# Holding an exposed strand on a GCN5-related N-acetyltransferase

How does a small protein hold on to a strand that is oily in the middle and charged at both ends? The target is a GCN5-related N-acetyltransferase from Candidatus Contendobacter odensis, and its site poses that problem. The strand offers backbone groups that want partners, greasy side chains that want cover, and nearby charges that want to be answered. The binder is a minibinder of 70 residues.

Target sequence: MNAEVVLTMKVKIKRLKEDRADLFFDLMATIYSDSDYMLIEPNEVQQGKTKIKEMVINLLKQANSTILVAELNGFLVGFVLAKGGEYNRNHHCAYLVIGIRKDYQGRGIGKQLLEAIDVWAQKTNITRLELTVAQDNQPARVLYEKSGYVEDGMRKKSLYISGYYKDEIYMSKIFT

Starting design: MSELGREALEKVREALARGLNRVVVIVDDKVNRSPNADLIREALRDAGIRFEMRIEPRGNETVFIIRLFQ

Here is the predicted structure of the unmutated complex.
Amino acid sequence: MNAEVVLTMKVKIKRLKEDRADLFFDLMATIYSDSDYMLIEPNEVQQGKTKIKEMVINLLKQANSTILVAELNGFLVGFVLAKGGEYNRNHHCAYLVIGIRKDYQGRGIGKQLLEAIDVWAQKTNITRLELTVAQDNQPARVLYEKSGYVEDGMRKKSLYISGYYKDEIYMSKIFT
Amino acid sequence: MSELGREALEKVREALARGLNRVVVIVDDKVNRSPNADLIREALRDAGIRFEMRIEPRGNETVFIIRLFQ
Repeated sequence: MNAEVVLTMKVKIKRLKEDRADLFFDLMATIYSDSDYMLIEPNEVQQGKTKIKEMVINLLKQANSTILVAELNGFLVGFVLAKGGEYNRNHHCAYLVIGIRKDYQGRGIGKQLLEAIDVWAQKTNITRLELTVAQDNQPARVLYEKSGYVEDGMRKKSLYISGYYKDEIYMSKIFT
Repeated sequence: MSELGREALEKVREALARGLNRVVVIVDDKVNRSPNADLIREALRDAGIRFEMRIEPRGNETVFIIRLFQ
């Protein structure tokens, strides 16, 4: 019998800590440079570095907000950012931004991030997770649908990318 | 030391304590096969471990097969 010791190193989902804001910015910058679906263009990410880092730090201090990162052996490969509502009437809602490095897409990391944010949302008494996704981003739409998100409506001409207007779809997931 | 190097070394030390000569490290990363191999080698070499390592690609994973000599 061939006895052996086995180590399996898989993607781990962790809460982003404030002292890693710079590392998170670098992850965002890479993801945004590789994607035509993100709101902020790559040069706008770099131009807004200080503002983005301050936003991250402030977000992490809010009880109804968080950033979870997908990490593999010290490398950040994806994230989900949840920004909770700022007012009493919407404090129960969180808006999501999710991004995964191009070379790590199609490997179930998006599902892991969405499962982890669900656990976070339930622990923090968030009852509504919401997001927008480009109408033609079929892989993301499939991921969200399989994760329990439903369409709330269309955000017509909400993006202008490469000379064309794109529509976005509002999607949400409700916890009871 | 990297997390991969540290954990691989921990498993190698476990294997040696149990009198075993084979450690299998499975990493869910096909993009960084060579860098990850180097992290494992560095950790084991720095700890004075005698070993040989073979790399087997496996879909989206990389399997590092470590044989120990004592």

On the target, V5, V6, L7, T8 and M9 form the strand. E4 lies at one end, K10 and K12 at the other, with E71, N73, Y104 and R107 nearby. In the starting model, the binder's strand 1 (R22 to V27) runs beside the target strand and shares backbone hydrogen bonds with it. Helix 1 covers V5, L7 and M9, while the loop after strand 1 meets Y104 and R107. All of these structures are modelled, and whether a substitution strengthens, weakens or preserves binding is likewise a computed judgement, not a measurement.

## Helix 1 and the start of helix 2

Q: The first mutant carries A8S in helix 1 and P35R in helix 2. What happens when both positions become more polar?

A: The mutant comes out ahead in the prediction, and S8 and R35 are carried forward. Binder residue 8 touches the target's L7 only lightly, before and after. P35 has no lasting contact, and R35 gains just a light touch on N73. These small contacts don't explain the gain, and nothing here separates the two substitutions.

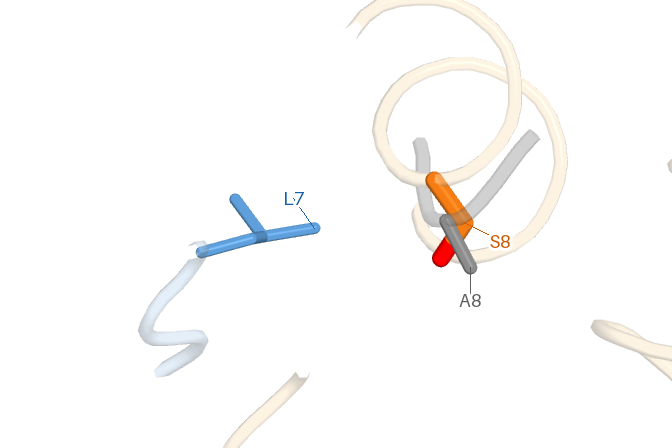
A8S, with the old side chain in gray, the new one in orange and the target's L7 in blue. Dashes in these pictures mark polar contacts in a single prediction; the text goes by what most predictions agree on, which may be fewer bonds.

## Strand 1 and its charged neighbour

Q: Now two substitutions in strand 1, R22Y and V27L. Can a larger aromatic and a larger aliphatic side chain serve here?

A: Predicted affinity is lower, so the running best stays. R22 forms a salt bridge with the target's E4 and a backbone pairing with V5. Y22 loses both and leans on M1 instead. L27 keeps V27's contact with M9 and adds L72, while the binder's L4 also gains M9. Tyrosine has no charge to offer E4, which may outweigh the extra greasy contact.

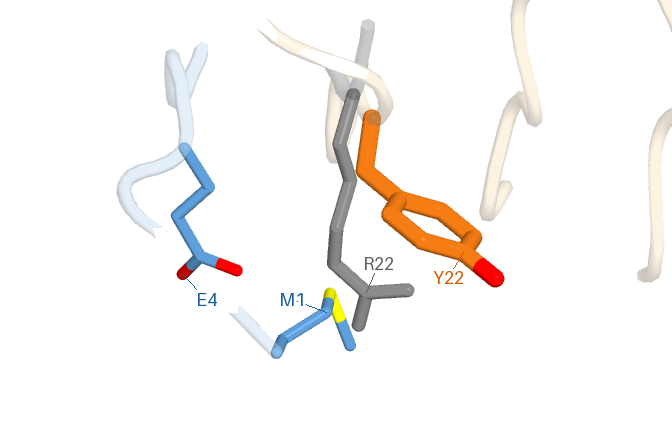
R22Y, beside the target's M1 and E4.

Q: Take S2G near the start of the chain, R18P in helix 1 and R22N in strand 1. Does the interface tolerate all three?

A: The trio is predicted to be very harmful and is dropped. The model no longer places the binder reliably, so the new contacts can't be read. Before the change, S2 grazes N73, R18 grazes V5, and R22 holds E4 and V5. Asparagine is neutral, so a lost charge opposite E4 is one likely cost, but the three can't be told apart.

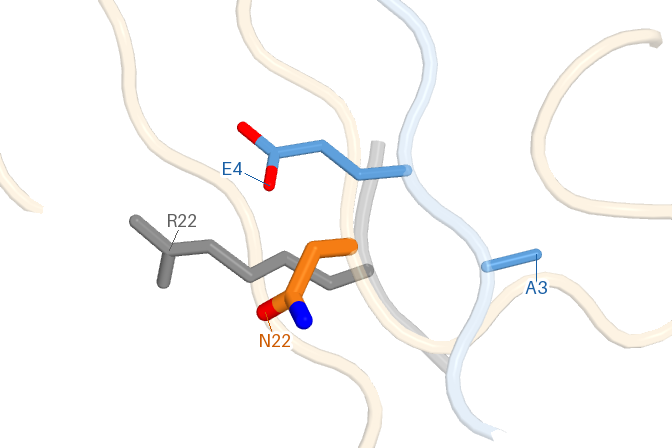
R22N, beside the target's A3 and E4.

Q: Strand 1 next takes R22H, V24D and I26L. How much does the strand's chemistry matter if its backbone could, in principle, still pair?

A: This mutant is predicted to bind much worse, and the running best is unchanged. V24 shares backbone hydrogen bonds with the target's V5 and L7. I26 does so with L7 and M9 and also rests against T8. With the substitutions, the binder has no dependable placement. A charged aspartate probably suits this oily stretch badly, though R22H and I26L arrive with it.

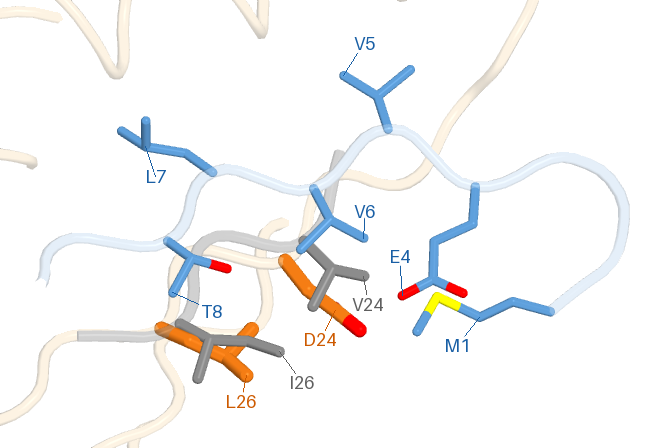
V24D and I26L, beside the target's M1, E4, V5, V6, L7 and T8.

Q: Three regions change together: E3D in helix 1, R22F in strand 1 and V31K in the loop that follows. Is keeping the negative charge at position 3 enough?

A: Not in this company: predicted affinity drops sharply, and the mutant is set aside. E3 lies against the target's M9 and forms a salt bridge with K12, despite having the like-charged E71 close by. R22 answers E4, and V31 sits against Y104. None of these contacts can be confirmed in the mutant. Aspartate is shorter than glutamate and may reach K12 less well, but the other two changes could matter as much.

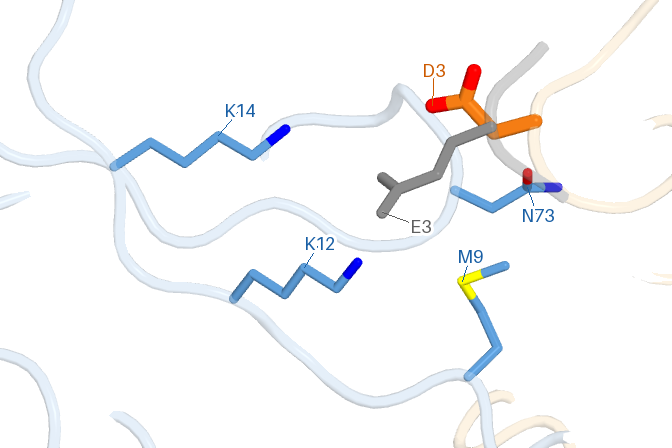
E3D, beside the target's M9, K12, K14 and N73.

## Helix 1, strand 1 and the outlying contacts

Q: What follows from E7L in helix 1, N36T in helix 2 and N60G in a distant loop?

A: The mutant falls far behind in the prediction and isn't kept. E7 lies against the target's L7 and M9, N36 hydrogen-bonds to N73, and N60 rests on R107. Leucine might look at home beside L7 and M9, yet the modelled complex loses its definition. Glycine has no side chain to offer R107, a possible part of the loss. The contribution of each change remains open.

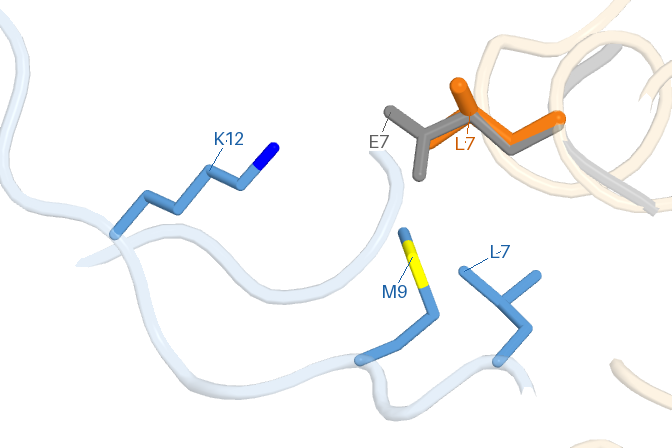
E7L, laid onto the earlier design's pose, beside the target's L7, M9 and K12.

Q: Two side chains shrink at once, V27A in strand 1 and R35G in helix 2. Is there room to trim?

A: Trimming both is predicted to diminish binding strongly, so V27 and R35 stay. V27 covers part of the target's M9, while R35 only brushes N73. After the change, neither position has a contact that can be trusted. Alanine is smaller than valine and probably gives M9 less cover, although R35G may share the blame.

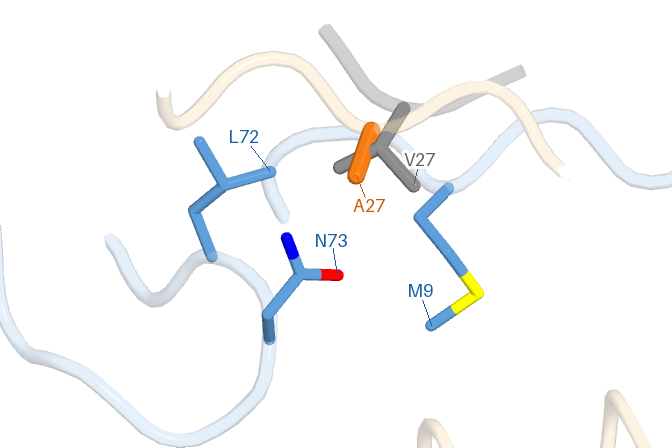
V27A, beside the target's M9, L72 and N73.

Q: E3T in helix 1 now joins V24L and I26L in strand 1. Do larger contacts along the strand make up for a changed helix?

A: They don't here: the mutant is predicted to bind worse, and the running best holds. L24 keeps its backbone pairing with V5 and L7 and newly touches E4 and V6. L26 keeps everything I26 had. T3, however, only skims M9 and N73, and the salt bridge with K12 is gone. Threonine's lack of charge is the likeliest reason, but it isn't tested alone.

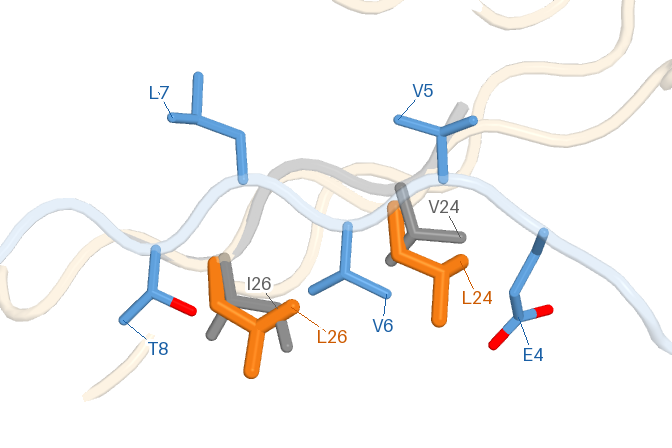
V24L and I26L, beside the target's E4, V5, V6, L7 and T8.

## Helix 1 and the loop at D28

Q: E14W puts a large aromatic in helix 1, and D28K reverses a charge in the loop after strand 1. What does the site make of them?

A: Predicted affinity is far lower, and both are discarded. E14 rests on the target's V5. D28 does more: it pairs through its backbone with M9, touches K10, and holds R107 through a backbone hydrogen bond and a salt bridge. The mutant's arrangement is too uncertain to show what replaces them. A lysine near K10 and R107 probably meets repulsion, though E14W may also hurt.

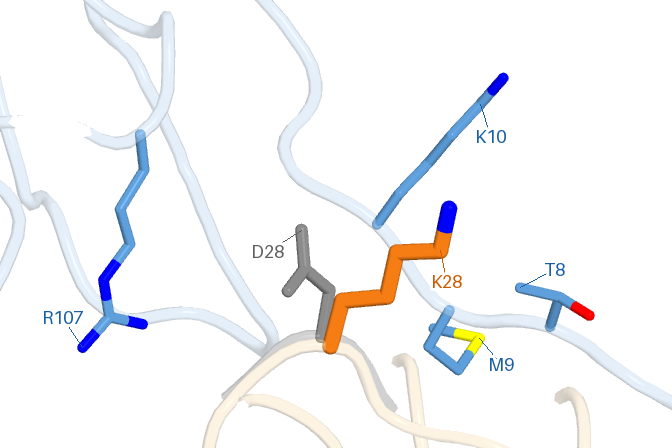
D28K, beside the target's T8, M9, K10 and R107.

Q: Both substitutions now fall in helix 1, E14N and R18Y. What becomes of the helix's hold on V5?

A: The mutant comes out behind, so E14 and R18 remain. E14's contact with V5 disappears, as does R18's lighter one, and neither new side chain settles on the target. Asparagine is shorter than glutamate, which may explain the lost contact at position 14.

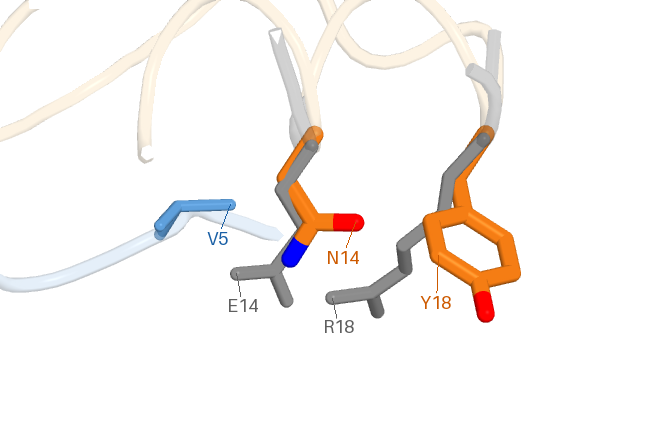
E14N and R18Y, beside the target's V5.

Q: Consider K11Q and E14Y in helix 1 with R35V in helix 2. If most contacts survive, does binding?

A: The prediction is worse, and the running best stands. Q11 still covers V5 and L7, and Y14 still covers V5. Nearby, the binder's A15 loses its own contact with V5, while V35 trades a light touch on N73 for one on F75. These modest shifts don't clearly account for the result.

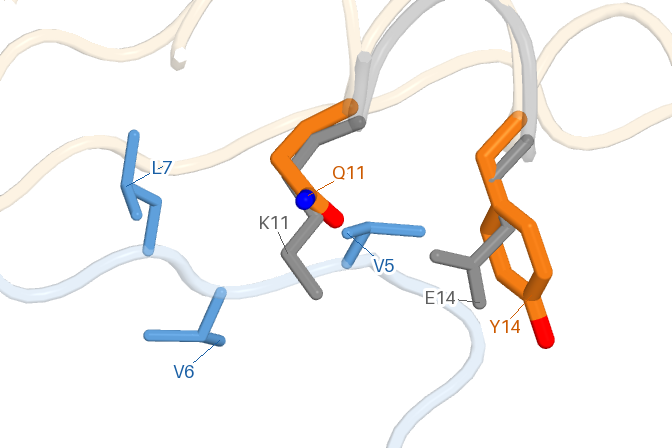
K11Q and E14Y, beside the target's V5, V6 and L7.

Q: E7R reverses a charge in helix 1, and D28N neutralises one in the loop. Can shape alone carry these positions?

A: The pair is predicted to be harmful, and neither is adopted. R7 still lies against the target's L7 and M9, but its positive charge is close to K12. N28 keeps hydrogen bonds to R107 while losing the salt bridge, the backbone pairing with M9 and the contact with K10. R35 gains F75. Both changes remove negative charge near positive target residues, which probably accounts for some of the loss.

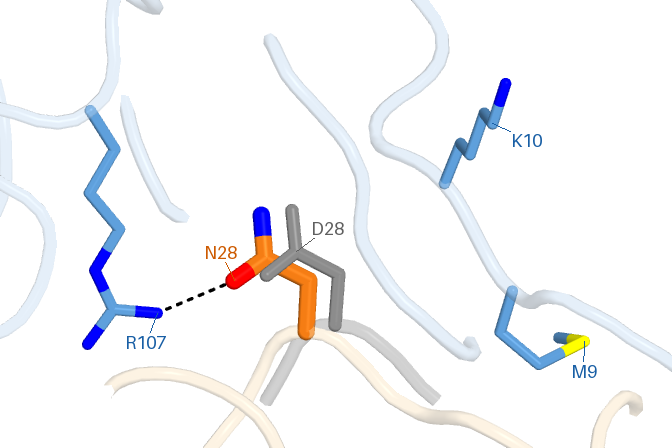
D28N, beside the target's M9, K10 and R107.

Q: Next come A15R in helix 1, I26H in strand 1 and D28E in the loop. D28E preserves the charge, so does the mutant hold?

A: It doesn't: the computed loss is large, and the running best is kept. A15 rests on V5, I26 pairs with L7 and M9 and touches T8, and D28 holds M9, K10 and R107. The mutant's model supports none of these with confidence. Arginine and histidine bring polarity to positions held by a small and an oily side chain, a likely poor trade. The longer glutamate can't be judged separately.

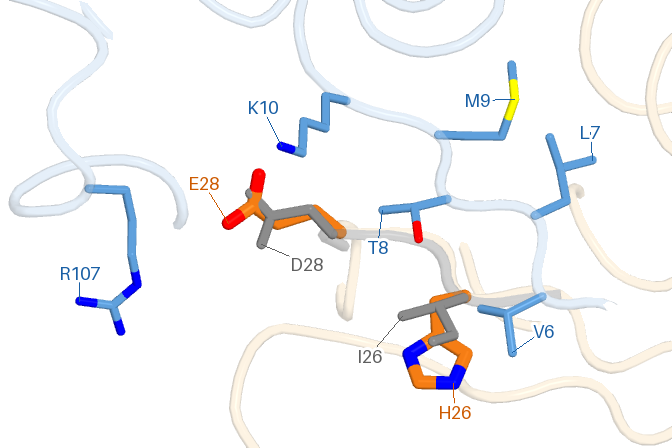
D28E and I26H, beside the target's V6, L7, T8, M9, K10 and R107.

## The chain start and the core of strand 1

Q: S2Y enlarges a residue near the chain start, and L20P alters the loop before strand 1. Are these edges forgiving?

A: The mutant is predicted to bind far worse and goes no further. S2 only grazes N73, and L20 lies against the target's A3. No trustworthy placement remains after the change. Tyrosine is much bulkier than serine and may not fit beside N73, but L20P could equally be at fault.

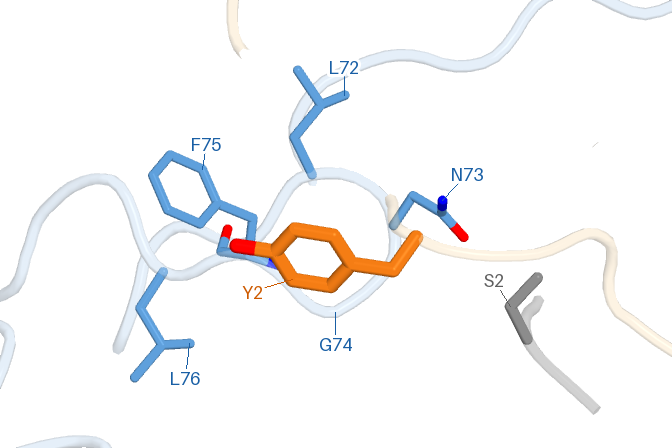
S2Y, laid onto the earlier design's pose, beside the target's L72, N73, G74, F75 and L76.

Q: Three oily residues turn polar: L4N in helix 1, with V24Q and V25Q in strand 1. Can amides stand in for them?

A: Predicted binding falls steeply, and the oily residues stay. L4 touches N73 and gives it a backbone hydrogen bond, V24 pairs with V5 and L7 through its backbone, and V25 covers the target's L7. The mutant's pose is too poorly defined to show any of this. Lost oily character is the likely common cost, with no way to divide it among the three.

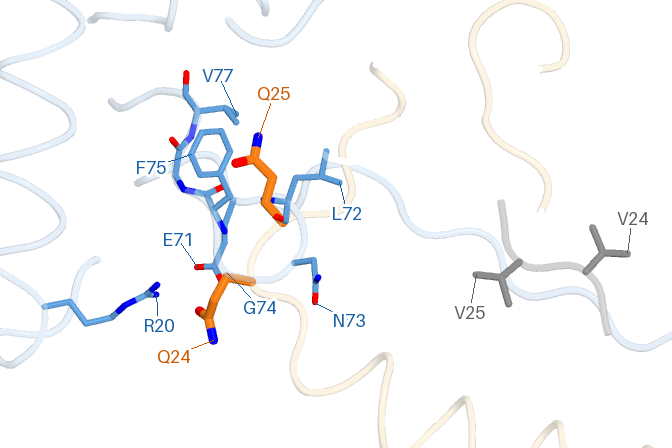
V24Q and V25Q, laid onto the earlier design's pose, beside the target's R20, E71, L72, N73, G74, F75, L76 and V77.

## Helix 2 and the N73 corner

Q: V23A trims strand 1, L39H places a polar ring in helix 2, and Q70R changes the chain's end. What does this mixture do?

A: It is predicted to boost binding strongly, and A23, H39 and R70 all join the running best. A23 touches V5 less than V23 does, and R70, like Q70, has no lasting contact. L39 only grazes N73, whereas H39 hydrogen-bonds to it. L4 gains M9 and I26 gains V6, while R22 loses its backbone pairing with V5 and V27 loses M9. Histidine's polarity plausibly helps at N73, but the three changes come as a set.

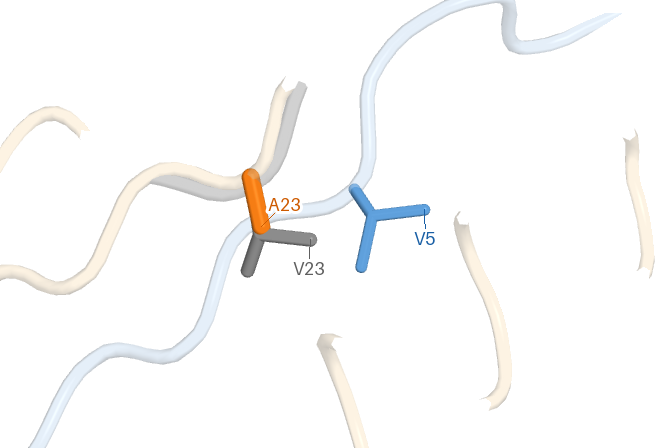
V23A, beside the target's V5.

Q: From this new running best, R18K keeps a positive charge in helix 1, and H39I makes helix 2 oily again. Which matters more, the charge kept or the polarity lost?

A: The mutant is predicted to bind much worse, so R18 and H39 stay. R18 lightly touches N2, A3, E4 and V5, whereas K18 reaches only V5. I39 merely grazes N73. The hydrogen bonds from R35 and N36 to N73 vanish too, as does E7's salt bridge with K12, while K11 gains V6. Isoleucine can't replace histidine's hydrogen bond, a likely part of the loss, though R18K isn't cleared.

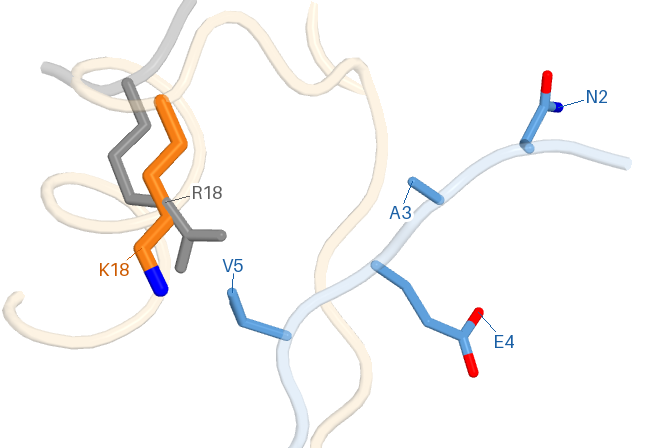
R18K, beside the target's N2, A3, E4 and V5.

Q: The last mutant combines K11N in helix 1, D28I in the loop and R35E in helix 2. Can an oily residue replace D28 if the backbone pairing survives?

A: The prediction puts this mutant far behind, and nothing is adopted. N11 keeps V5 and L7. I28 keeps the pairing with M9 and touches T8 and K10, but both links to R107 are lost. E35 gives up R35's hydrogen bond to the backbone of N73. R18 gains V5 and V24 gains V6, yet K30 now sits near the like-charged R107. Isoleucine has no charge for R107, a probable cost alongside the change at 35.

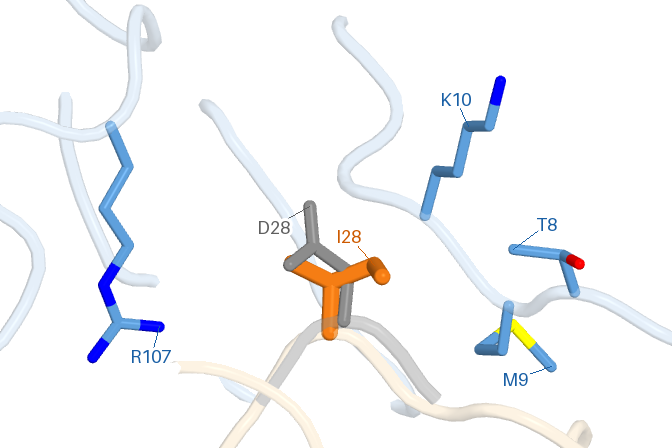
D28I, beside the target's T8, M9, K10 and R107.

## The whole interface

The overall best is therefore the starting design with A8S, P35R, V23A, L39H and Q70R. Its predicted binding is far better than the start's.

Final design: MSELGRESLEKVREALARGLNRAVVIVDDKVNRSRNADHIREALRDAGIRFEMRIEPRGNETVFIIRLFR

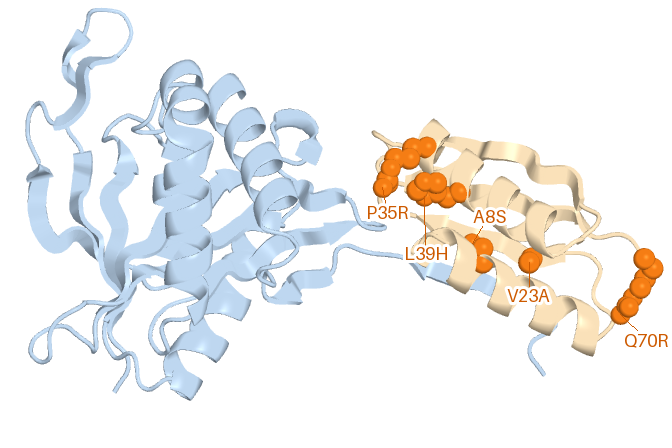
The whole final complex, with the target in pale blue, the binder in pale orange and the side chains that differ from the start as orange spheres.

What does this target want from a binder? No substitution is tested alone, so these are leanings of the predictions, not proofs.

Along the target strand, they favor a binder strand that pairs by backbone and stays oily at V24, V25 and I26. Aspartate or glutamine at 24 appears only in mutants with large predicted losses. Even leucine there brings no gain, though E3T accompanies it.

In helix 1, the predictions favor keeping E3 and E7, which face K12 in the final model, and K11, E14 and A15 over V5 and L7. Contact alone isn't enough, since mutants at 11 and 14 can keep theirs and still fall behind.

At R107, aspartate at 28 is the clearest preference. Lysine, asparagine, glutamate and isoleucine all sit in losing mutants, which suggests that both charge and size count. D29 and N32, which hydrogen-bond to Y104, are never varied.

At N73, the predictions favor polar side chains that can hydrogen-bond: R35, N36 and H39. Glycine, valine and glutamate at 35 and isoleucine at 39 all appear in losing mutants.

R22 is less settled. Every replacement loses in company, yet the final model manages without its pairing to V5, so keeping arginine is the cautious choice. What to avoid is clearer: positive charge near K10, K12 and R107, and polar side chains in the oily core of the strand.